Interviewer: What is the target?

Designer: An HTH crp-type domain-containing protein from Enterobacterales. Helix-turn-helix domains of this kind typically bind DNA. The chain shown may be one domain of the full protein.

Interviewer: Here are the two chains, each numbered from its first residue. The binder is a 94-residue minibinder.
Target sequence: MNAQQSILQQMIQGCSERLYHKGDVLYAANEPFKGVFVMVAGAVKQVTLTKEGEALVTGFCLPGEWCGLAELSSVRYAGYAQVLDTSTVRQLPASLLEQLLSTPCGRRALYQLMSETIRNNKTRYFQINKARANVRLAIFIQDISQRFARLGYSPREFQLPMTRGDIGNYLGLTPETISRQIARMVDLNILTVSHRCITIQQPQTLDELIDNG
Starting binder sequence: MKRPSEELLEEFLKVLFGSKKEEGEKAQKKIEEEARRLAEAPGISEEILEDYAHDKIEDLHGKYKLEDFEERAEEAKRLYVEALRKMKEERRRR

Modelled complex:
């Protein structure tokens, strides 16, 4: 952990953990900016609204990940962040963000965090534009697997805390298309599914599907 | 006369939406079309149907903020799964 990550960790460690229940929001659309959040446990989806008022899922936040970073320059949140399962979250208030920004080390830490967010958004862009439905889903599953692995969880067996509808919204696919592609992967014994628990049975086959798509 | 699957879908909507009948009616056509497309897909196991139904009901609750959802969700899920199962049976016989 470098010095920039250490100052962010020190600051957030001083913030209280709060319990949120499924369906709660960390922030609402048009709410005055009150800071950013880090997930301790659980999961959150980030959603923006189109001009027509339709929800567009822009990302998911898993434990250890930050939520609300796109709103750092905003007076009010442009969308909302909704809890997908019982979650523990720490809030970094706007006042502490200003304190962090007052130092070169703090600014560098925020730049690094924002740069990581931009890179993740580029990955989503490629998922949406590059590939057929089965490849989009495979990339999504592998991404979630790798994110859990970085947290010390199993890369082969994990929960998908979001619904097929949320995955579909995020990937530009219908929920029934998501379900059909899951069924196809199960039929090919690439993965198994039980109560949203994914077990990747053939990780190499999943990699090959992604590479050949 | 309506098919058994269509009757089950109508009952599903009534149970799930309760007092929000107008929202249920607005969603009905899209829900029926999605269900039909899923029922036409080969190789979908019972477990996949149940997961789909669970997620669909949660998404509808999230969108419409349904009243007494915890009390109605299990019966609604059962009806929706049964409707999907009947659609698959009706397709095979036709």
């Amino acid at each position: 952990m470098n010095a920039q990550q250490s100052i962010l960790q020190q600051m957030i460690q001083g913030c209280s953990e709060r319990l949120y229940h499924k369906g709660d929001v960390l922030y609402a659309a048009n709410e005055p900016f009150k800071g950013v959040f880090v997930m301790v446990a659980g999961a959150v989806k980030q959603v923006t609204l189109t001009k027509e008022g339709e929800a567009l899922v822009t990302g998911f936040c898993l434990p250890g990940e930050w939520c609300g970073l796109a709103e750092l320059s905003s007076v009010r949140y442009a969308g909302y962040a909704q809890v997908l399962d019982t979650s523990t979250v720490r809030q970094l208030p706007a006042s502490l963000l200003e304190q962090l920004l007052s130092t070169p080390c703090g600014r560098r830490a925020l730049y690094q965090l924002m740069s990581e967010t931009i890179r993740n958004n580029k990955t989503r862009y490629f998922q949406i534009n590059k590939a057929r439905a089965n490849v989009r889903l495979a990339i999504f599953i592998q991404d979630i697997s790798q994110r859990f692995a970085r947290l010390g969880y199993s890369p082969r067996e994990f929960q998908l805390p979001m619904t097929r509808g949320d995955i579909g919204n995020y990937l530009g696919l219908t929920p029934e298309t998501i379900s059909r592609q899951i069924a196809r992967m199960v039929d090919l014994n690439i993965l198994t599914v039980s109560h949203r628990c994914i077990t990747i049975q053939q990780p190499q086959t999943l990699d090959e599907l992604i590479d050949n798509g | 006369m309506k098919r058994p699957s269509e009757e089950l879908l109508e009952e599903f909507l009534k149970v799930l939406f309760g007092s929000k009948k107008e929202e249920g009616e607005k969603a009905q056509k899209k829900i029926e079309e999605e269900a039909r497309r899923l029922a036409e897909a080969p190789g979908i196991s019972e477990e996949i149907l149940e997961d789909y139904a669970h997620d669909k009901i949660e998404d509808l609750h999230g969108k419409y903020k349904l009243e007494d959802f915890e009390e109605r969700a299990e019966e609604a899920k059962r009806l929706y799964v049964e409707a999907l199962r009947k659609m698959k049976e009706e397709r095979r016989r036709r």
Where on the target is the site?

Designer: It centres on two target helices, one around R164 to D166 and the other from P175 to A183. The strand residues V193 and S194 and the loop residues K22, T163, H195 and R196 complete it. The surface is mixed: K22, R164, R180 and R196 are positive, D166 and E176 are negative, and I182 and A183 are greasy.

Interviewer: How firm is the evidence?

Designer: Structures and binding effects here are all computed predictions, not measurements. For the starting design, the model doesn't even settle on a position it trusts.

Interviewer: The first mutant carries I44V, in a binder loop. What happens?

Designer: Computed binding goes up, and V44 is carried forward. The contacts don't say why. The start offers no reliable view of I44, and in the mutant V44 has no lasting contact with the target. The substitution only trims a greasy side chain slightly.

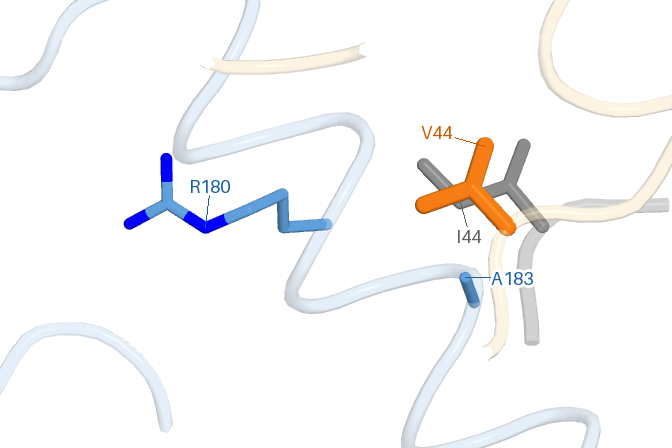
I44V on the binder, with the old side chain in gray, the new one in orange and the target's R180 and A183 in blue. In every panel, a dashed line is a polar contact in that particular model; the description keeps to bonds found in a majority of the models.

Interviewer: With V44 in the parent, the next substitution is R37Q, on the binder's helix 2.

Designer: The predicted effect is negative, so R37 stays. In the parent, R37 lies against the target's E176 and forms a salt bridge with it. Glutamine is polar but uncharged, so it can't keep that salt bridge, which may be the cause. The mutant has no trusted position, so its own contacts can't be read.

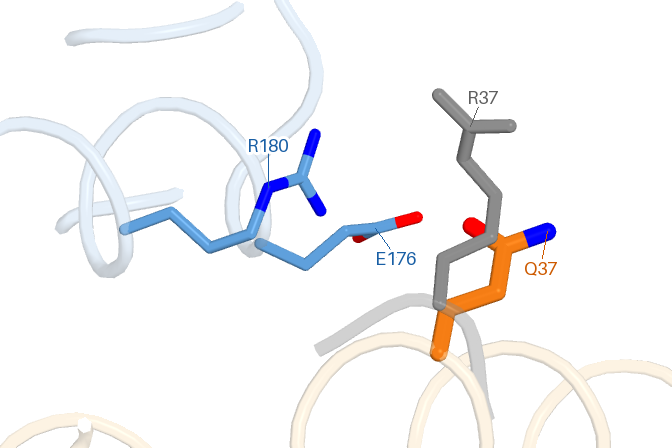
R37Q on the binder, with the target's E176 and R180.

Interviewer: Now three together: K21E + E34D + V44I. Positions 21 and 34 are on helix 2, and 44 is the loop position again.

Designer: The modelled interaction gets stronger, and all three become part of the parent. Residue 21 touches nothing on the target before or after. E34 rests against the target's P175 and E176, while the shorter D34 keeps only E176. Both are acids close to another acid, which isn't ideal. I44 makes glancing contact with S179, R180 and A183, where V44 had nothing steady.

Interviewer: Does anything else move?

Designer: Yes. The binder's I48 now meets I182, the D51 side chain hydrogen-bonds to the backbone of R196, and Y52 hydrogen-bonds to E176. In exchange, R37 no longer packs against E176, and L38 leaves S179 and R180. The three substitutions came as a set, so none can claim the gain.

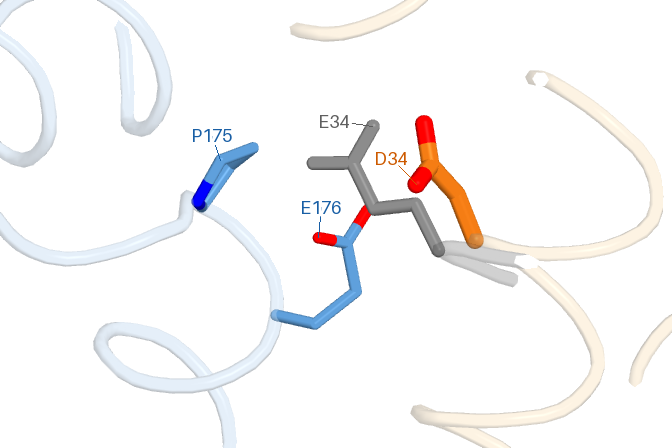
E34D on the binder, with the target's P175 and E176.

Interviewer: Next, on helix 3 of that parent: D51Y + H54Q + D59E.

Designer: Computed binding drops sharply, and the parent stands. There, D51 has a salt bridge with the target's R164, and its side chain hydrogen-bonds to the backbone of R196 and packs on that residue. H54 also lies on R196. D59 hydrogen-bonds to T163 and packs on it, despite sitting near the like-charged D166. The mutant has no dependable position. Tyrosine removes the negative charge facing R164, a plausible part of the loss, but the three effects can't be separated.

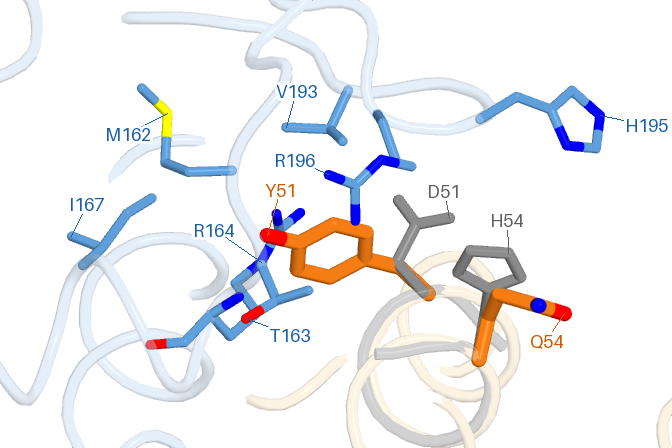
D51Y and H54Q laid onto the earlier design's pose, with target residues including R164, H195 and R196.

Interviewer: Another pair on the same parent: D34E + D51N.

Designer: The predicted effect is strongly negative, and neither is kept. D34E restores the longer acid at a spot that packs on E176. D51N gives up the charge that pairs with R164, though asparagine is close to aspartate in size. Losing that charge may matter, as it may have with tyrosine, but here too position 51 didn't change alone. The model finds no reliable position for this mutant.

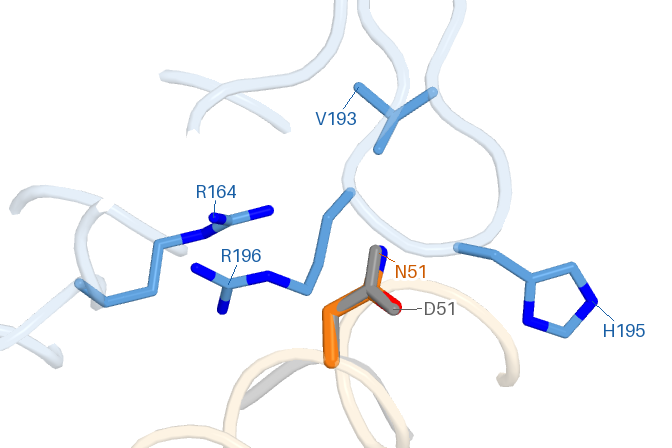
D51N laid onto the earlier design's pose, with the target's R164, V193, H195 and R196.

Interviewer: A single substitution on helix 2: A35G.

Designer: The modelled interaction gets much stronger, and G35 joins the parent. Yet residue 35 has no steady contact with the target either way. The changes are elsewhere: L38 packs on S179, I44 on R180 and D51 on R164. A41 leaves R180, and D51 loses its hydrogen bond to the backbone of R196. Glycine is smaller and more flexible than alanine, so the helix may settle differently, but the contacts don't establish that.

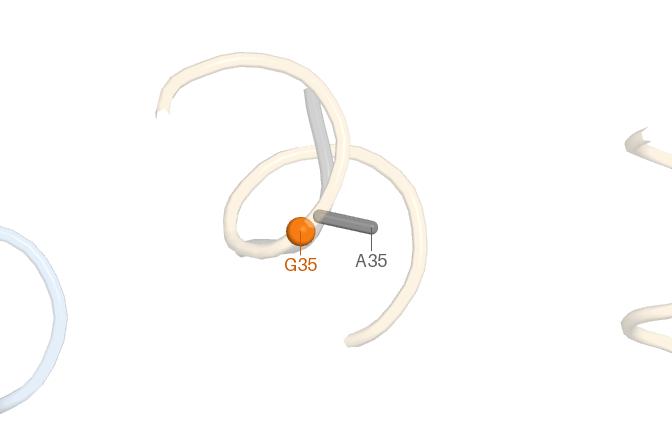
A35G on the binder, where no target residue is close enough to be drawn.

Interviewer: With G35 in place, D59K on helix 3. That puts a positive charge near the target's D166.

Designer: Even so, computed binding falls steeply, and D59 stays. In the parent it hydrogen-bonds to T163 and packs on it, with D166 close by. Lysine should suit D166 better on charge alone, but it is much longer and has no acid group. The likely inference is that the compact acid's fit at T163 outweighs the relief of repulsion. No trusted position emerges for the mutant.

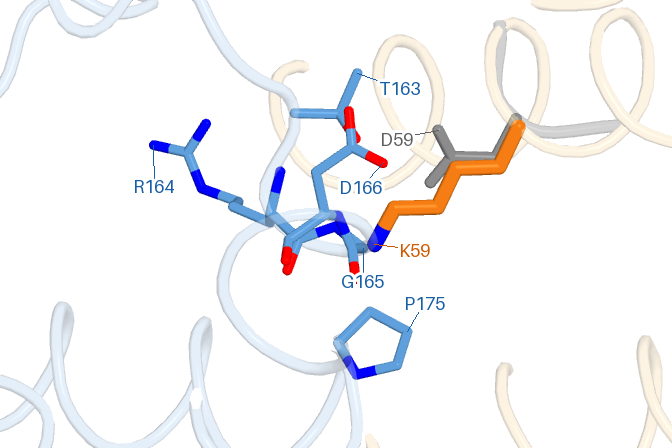
D59K laid onto the earlier design's pose, with target residues including T163 and D166.

Interviewer: D55R, also on helix 3?

Designer: The predicted effect is strongly negative, and the parent is unchanged. D55 forms salt bridges with the target's R164 and R196, hydrogen-bonds through its side chain to the backbone of R164, and packs on T163. Arginine reverses the charge, so repulsion from those two arginines probably explains the loss. Again the model gives no position to rely on.

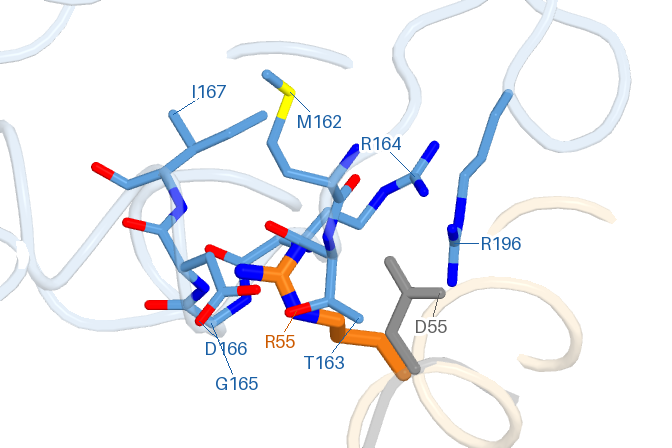
D55R laid onto the earlier design's pose, with target residues including T163, R164 and R196.

Interviewer: Then D34E + I48T + D55E, still on the parent with G35.

Designer: The modelled interaction gets far weaker, and all three are dropped. D34 packs on E176, I48 on A183, and D55 holds the arginine contacts just described. I48T puts a polar side chain where a greasy one meets A183, which could hurt. D55E keeps the charge but lengthens the side chain. With no reliable position and three substitutions at once, the blame can't be divided.

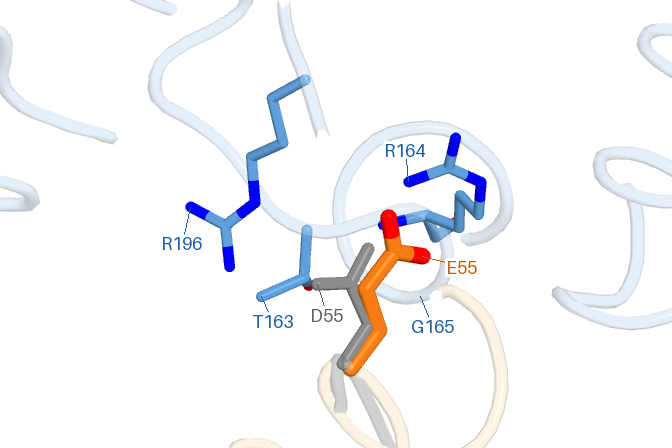
D55E laid onto the earlier design's pose, with the target's T163, R164, G165 and R196.

Interviewer: Back to position 59, this time alone and with a small side chain: D59S.

Designer: Computed binding again goes down by a wide margin, so D59 remains. Serine is small and can hydrogen-bond, but it lacks the acid group, as lysine does. That shared lack is the simplest inference for both losses at T163. This mutant, too, has no trusted position to inspect.

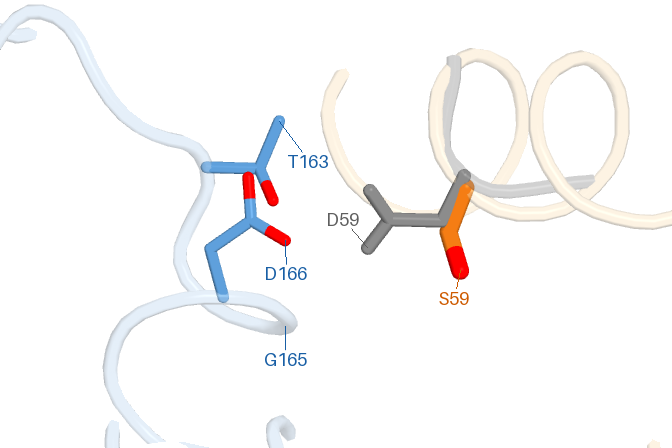
D59S laid onto the earlier design's pose, with the target's T163, G165 and D166.

Interviewer: Next door, E58L?

Designer: The predicted effect is negative, though not drastically so, and E58 is retained. E58 has salt bridges with the target's K22 and R196 and packs on T163. L58 still packs on K22 and T163, but an uncharged side chain can't form the salt bridges, which probably accounts for the loss.

Interviewer: Does the rest of the interface compensate?

Designer: Not enough, by the prediction. The E47 side chain gains a hydrogen bond to the backbone of H195, and H54 packs on R196, but D51 loses its packing on R164 and H195.

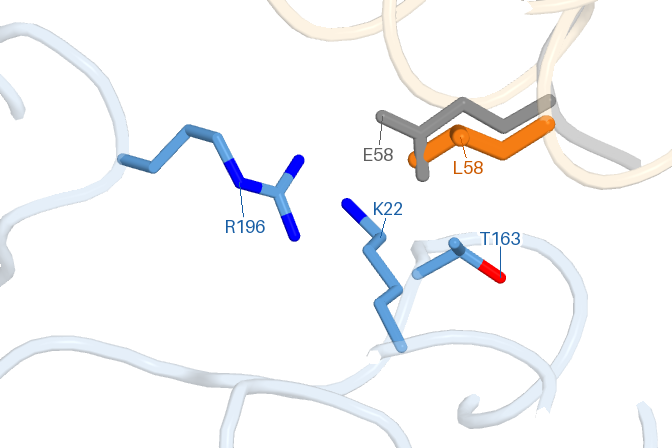
E58L on the binder, with the target's K22, T163 and R196.

Interviewer: A pair from different helices: L9F on helix 1 and H54V on helix 3.

Designer: Computed binding goes up, and both are carried forward. The contacts offer little explanation. Residue 9 doesn't touch the target as leucine or as phenylalanine. H54 only grazes R196, and V54 has no steady contact. The histidine's touch seems dispensable in this pairing, but the gain can't be assigned to either substitution.

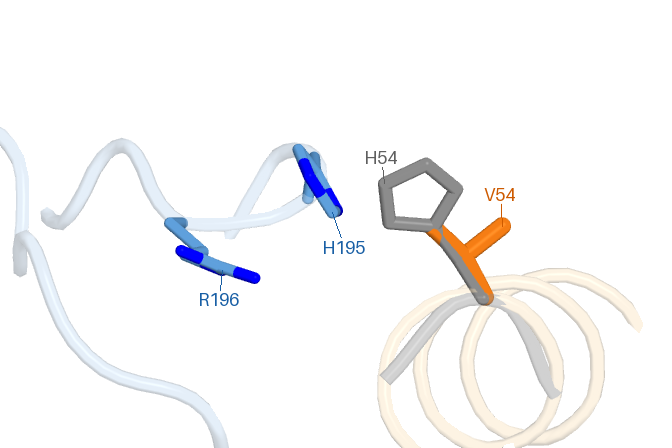
H54V on the binder, with the target's H195 and R196.

Interviewer: With F9 and V54 now in the parent, I48L on helix 3. Both side chains are greasy and equal in size.

Designer: Even so, the modelled interaction gets much weaker, and I48 stays. I48 packs on the target's S179 and A183, while L48 keeps only A183. I44 also loses its packing on R180. Isoleucine and leucine branch differently, so the inference is that shape matters here as well as greasiness.

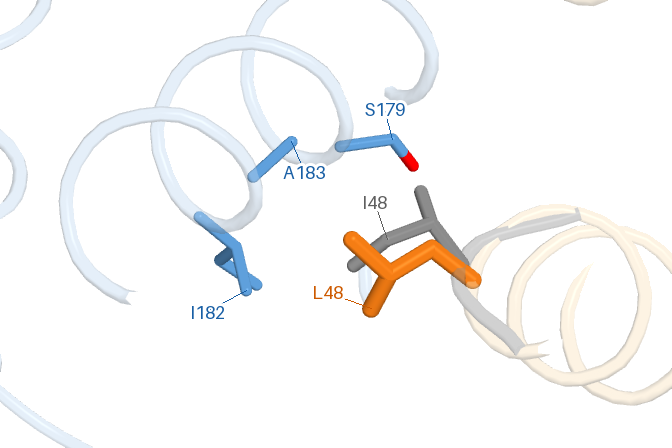
I48L on the binder, with the target's S179, I182 and A183.

Interviewer: Two neighbours together: E58Y + D59T.

Designer: The predicted effect is strongly negative, and the parent keeps both acids. E58 bridges to K22 and R196, and D59 hydrogen-bonds to T163. Both also pack on T163. The mutant removes two negative charges from a region with several positive target residues, a likely reason for the drop. It has no reliable position, and the two contributions remain mixed.

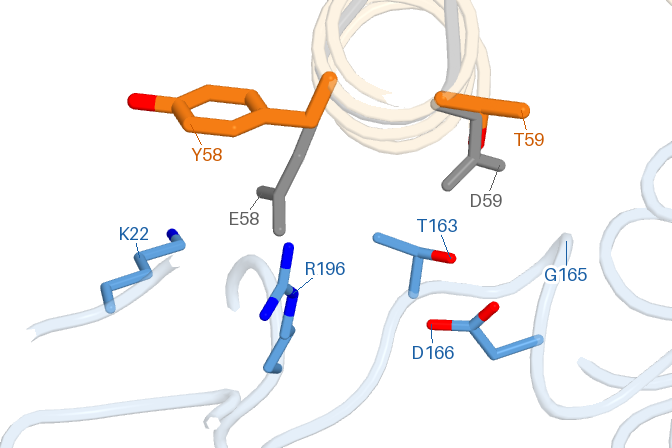
E58Y and D59T laid onto the earlier design's pose, with target residues including K22, T163, D166 and R196.

Interviewer: Y52F on helix 3, which removes only a hydroxyl group?

Designer: Computed binding goes down, a plain loss rather than a collapse, and Y52 is kept. Y52 packs on the target's P175 and E176 and hydrogen-bonds to E176. F52 stays on P175 but, without the hydroxyl, can't make that hydrogen bond, the likeliest reason for the loss.

Interviewer: Do its neighbours shift?

Designer: They do. K56 loses its salt bridge with E176, and D34 moves away from that residue. R37 packs on E176 and L38 on R180, but the prediction still favors tyrosine.

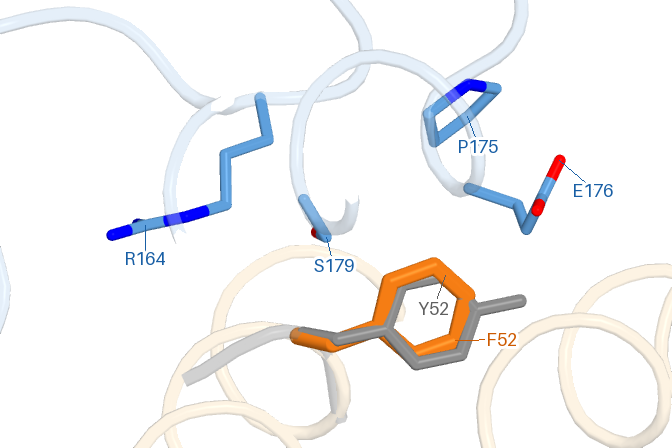
Y52F on the binder, with the target's R164, P175, E176 and S179.

Interviewer: And A41I, in the loop?

Designer: The modelled interaction gets much weaker, and A41 stays. A41 just brushes the target's R180, whereas I41 packs on it, but I44 then loses its own packing there. The bulkier side chain may be crowding out I44, so more contact at one position doesn't mean a better interface.

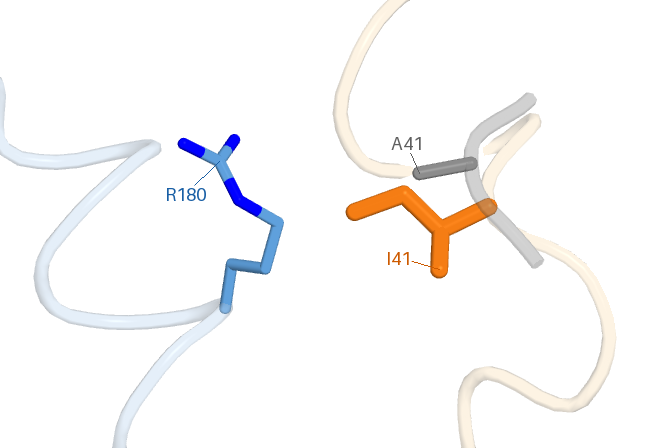
A41I on the binder, with the target's R180.

Interviewer: That completes the series. Which design stands as the overall best?

Designer: The parent formed by L9F + H54V. Against the start it carries L9F, K21E, E34D, A35G and H54V, while position 44 is isoleucine again. Its computed binding is far better than the start's, and its modelled interface is a confident one.
Final binder sequence: MKRPSEELFEEFLKVLFGSKEEEGEKAQKKIEEDGRRLAEAPGISEEILEDYAVDKIEDLHGKYKLEDFEERAEEAKRLYVEALRKMKEERRRR

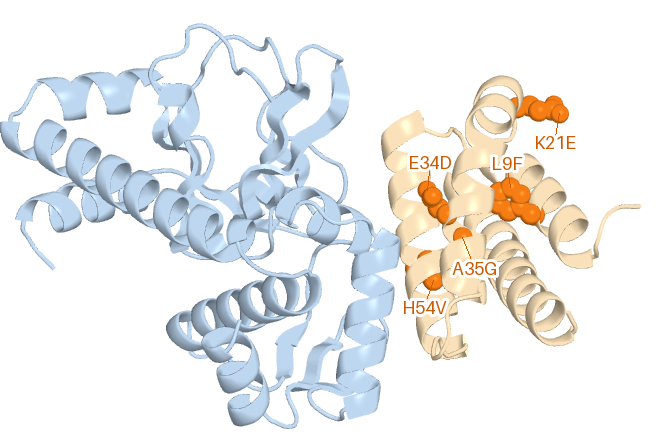
The whole final complex, with the target in pale blue, the binder in pale orange and the side chains that differ from the start as orange spheres.

Interviewer: So what does this target want from a binder?

Designer: The predictions favor acids on the binder's helix 3 facing the target's positive patch. D55 pairs with R164 and R196, and reversing its charge is strongly disfavored. E58 pairs with K22 and R196, and leucine does worse. D59 should stay a compact acid at T163, since lysine and serine each fail alone. D51 pairs with R164, and both replacements lacking its charge fare badly, though always alongside other substitutions.

Interviewer: And away from that patch?

Designer: Around E176, the predictions favor an aromatic side chain with a hydroxyl at Y52. K56 adds a salt bridge there, though it was never varied. R37Q loses in an early parent, but R37 isn't among the final contacts. D34 sits awkwardly close to E176, and its preference over glutamate is never isolated. Near S179, R180 and A183, I48 suits the site better than leucine, A41 should stay small, and L38 packs on S179 but is untested. Position 44 is less clear, as valine and isoleucine each appear in an improved mutant.

Interviewer: What should a designer avoid?

Designer: On these predictions, avoid positive charge facing R164 and R196, loss of the acids near T163, and extra bulk beside I44. Don't ignore positions away from the target, either: A35G brings a large predicted gain without touching it, for reasons the contacts leave open.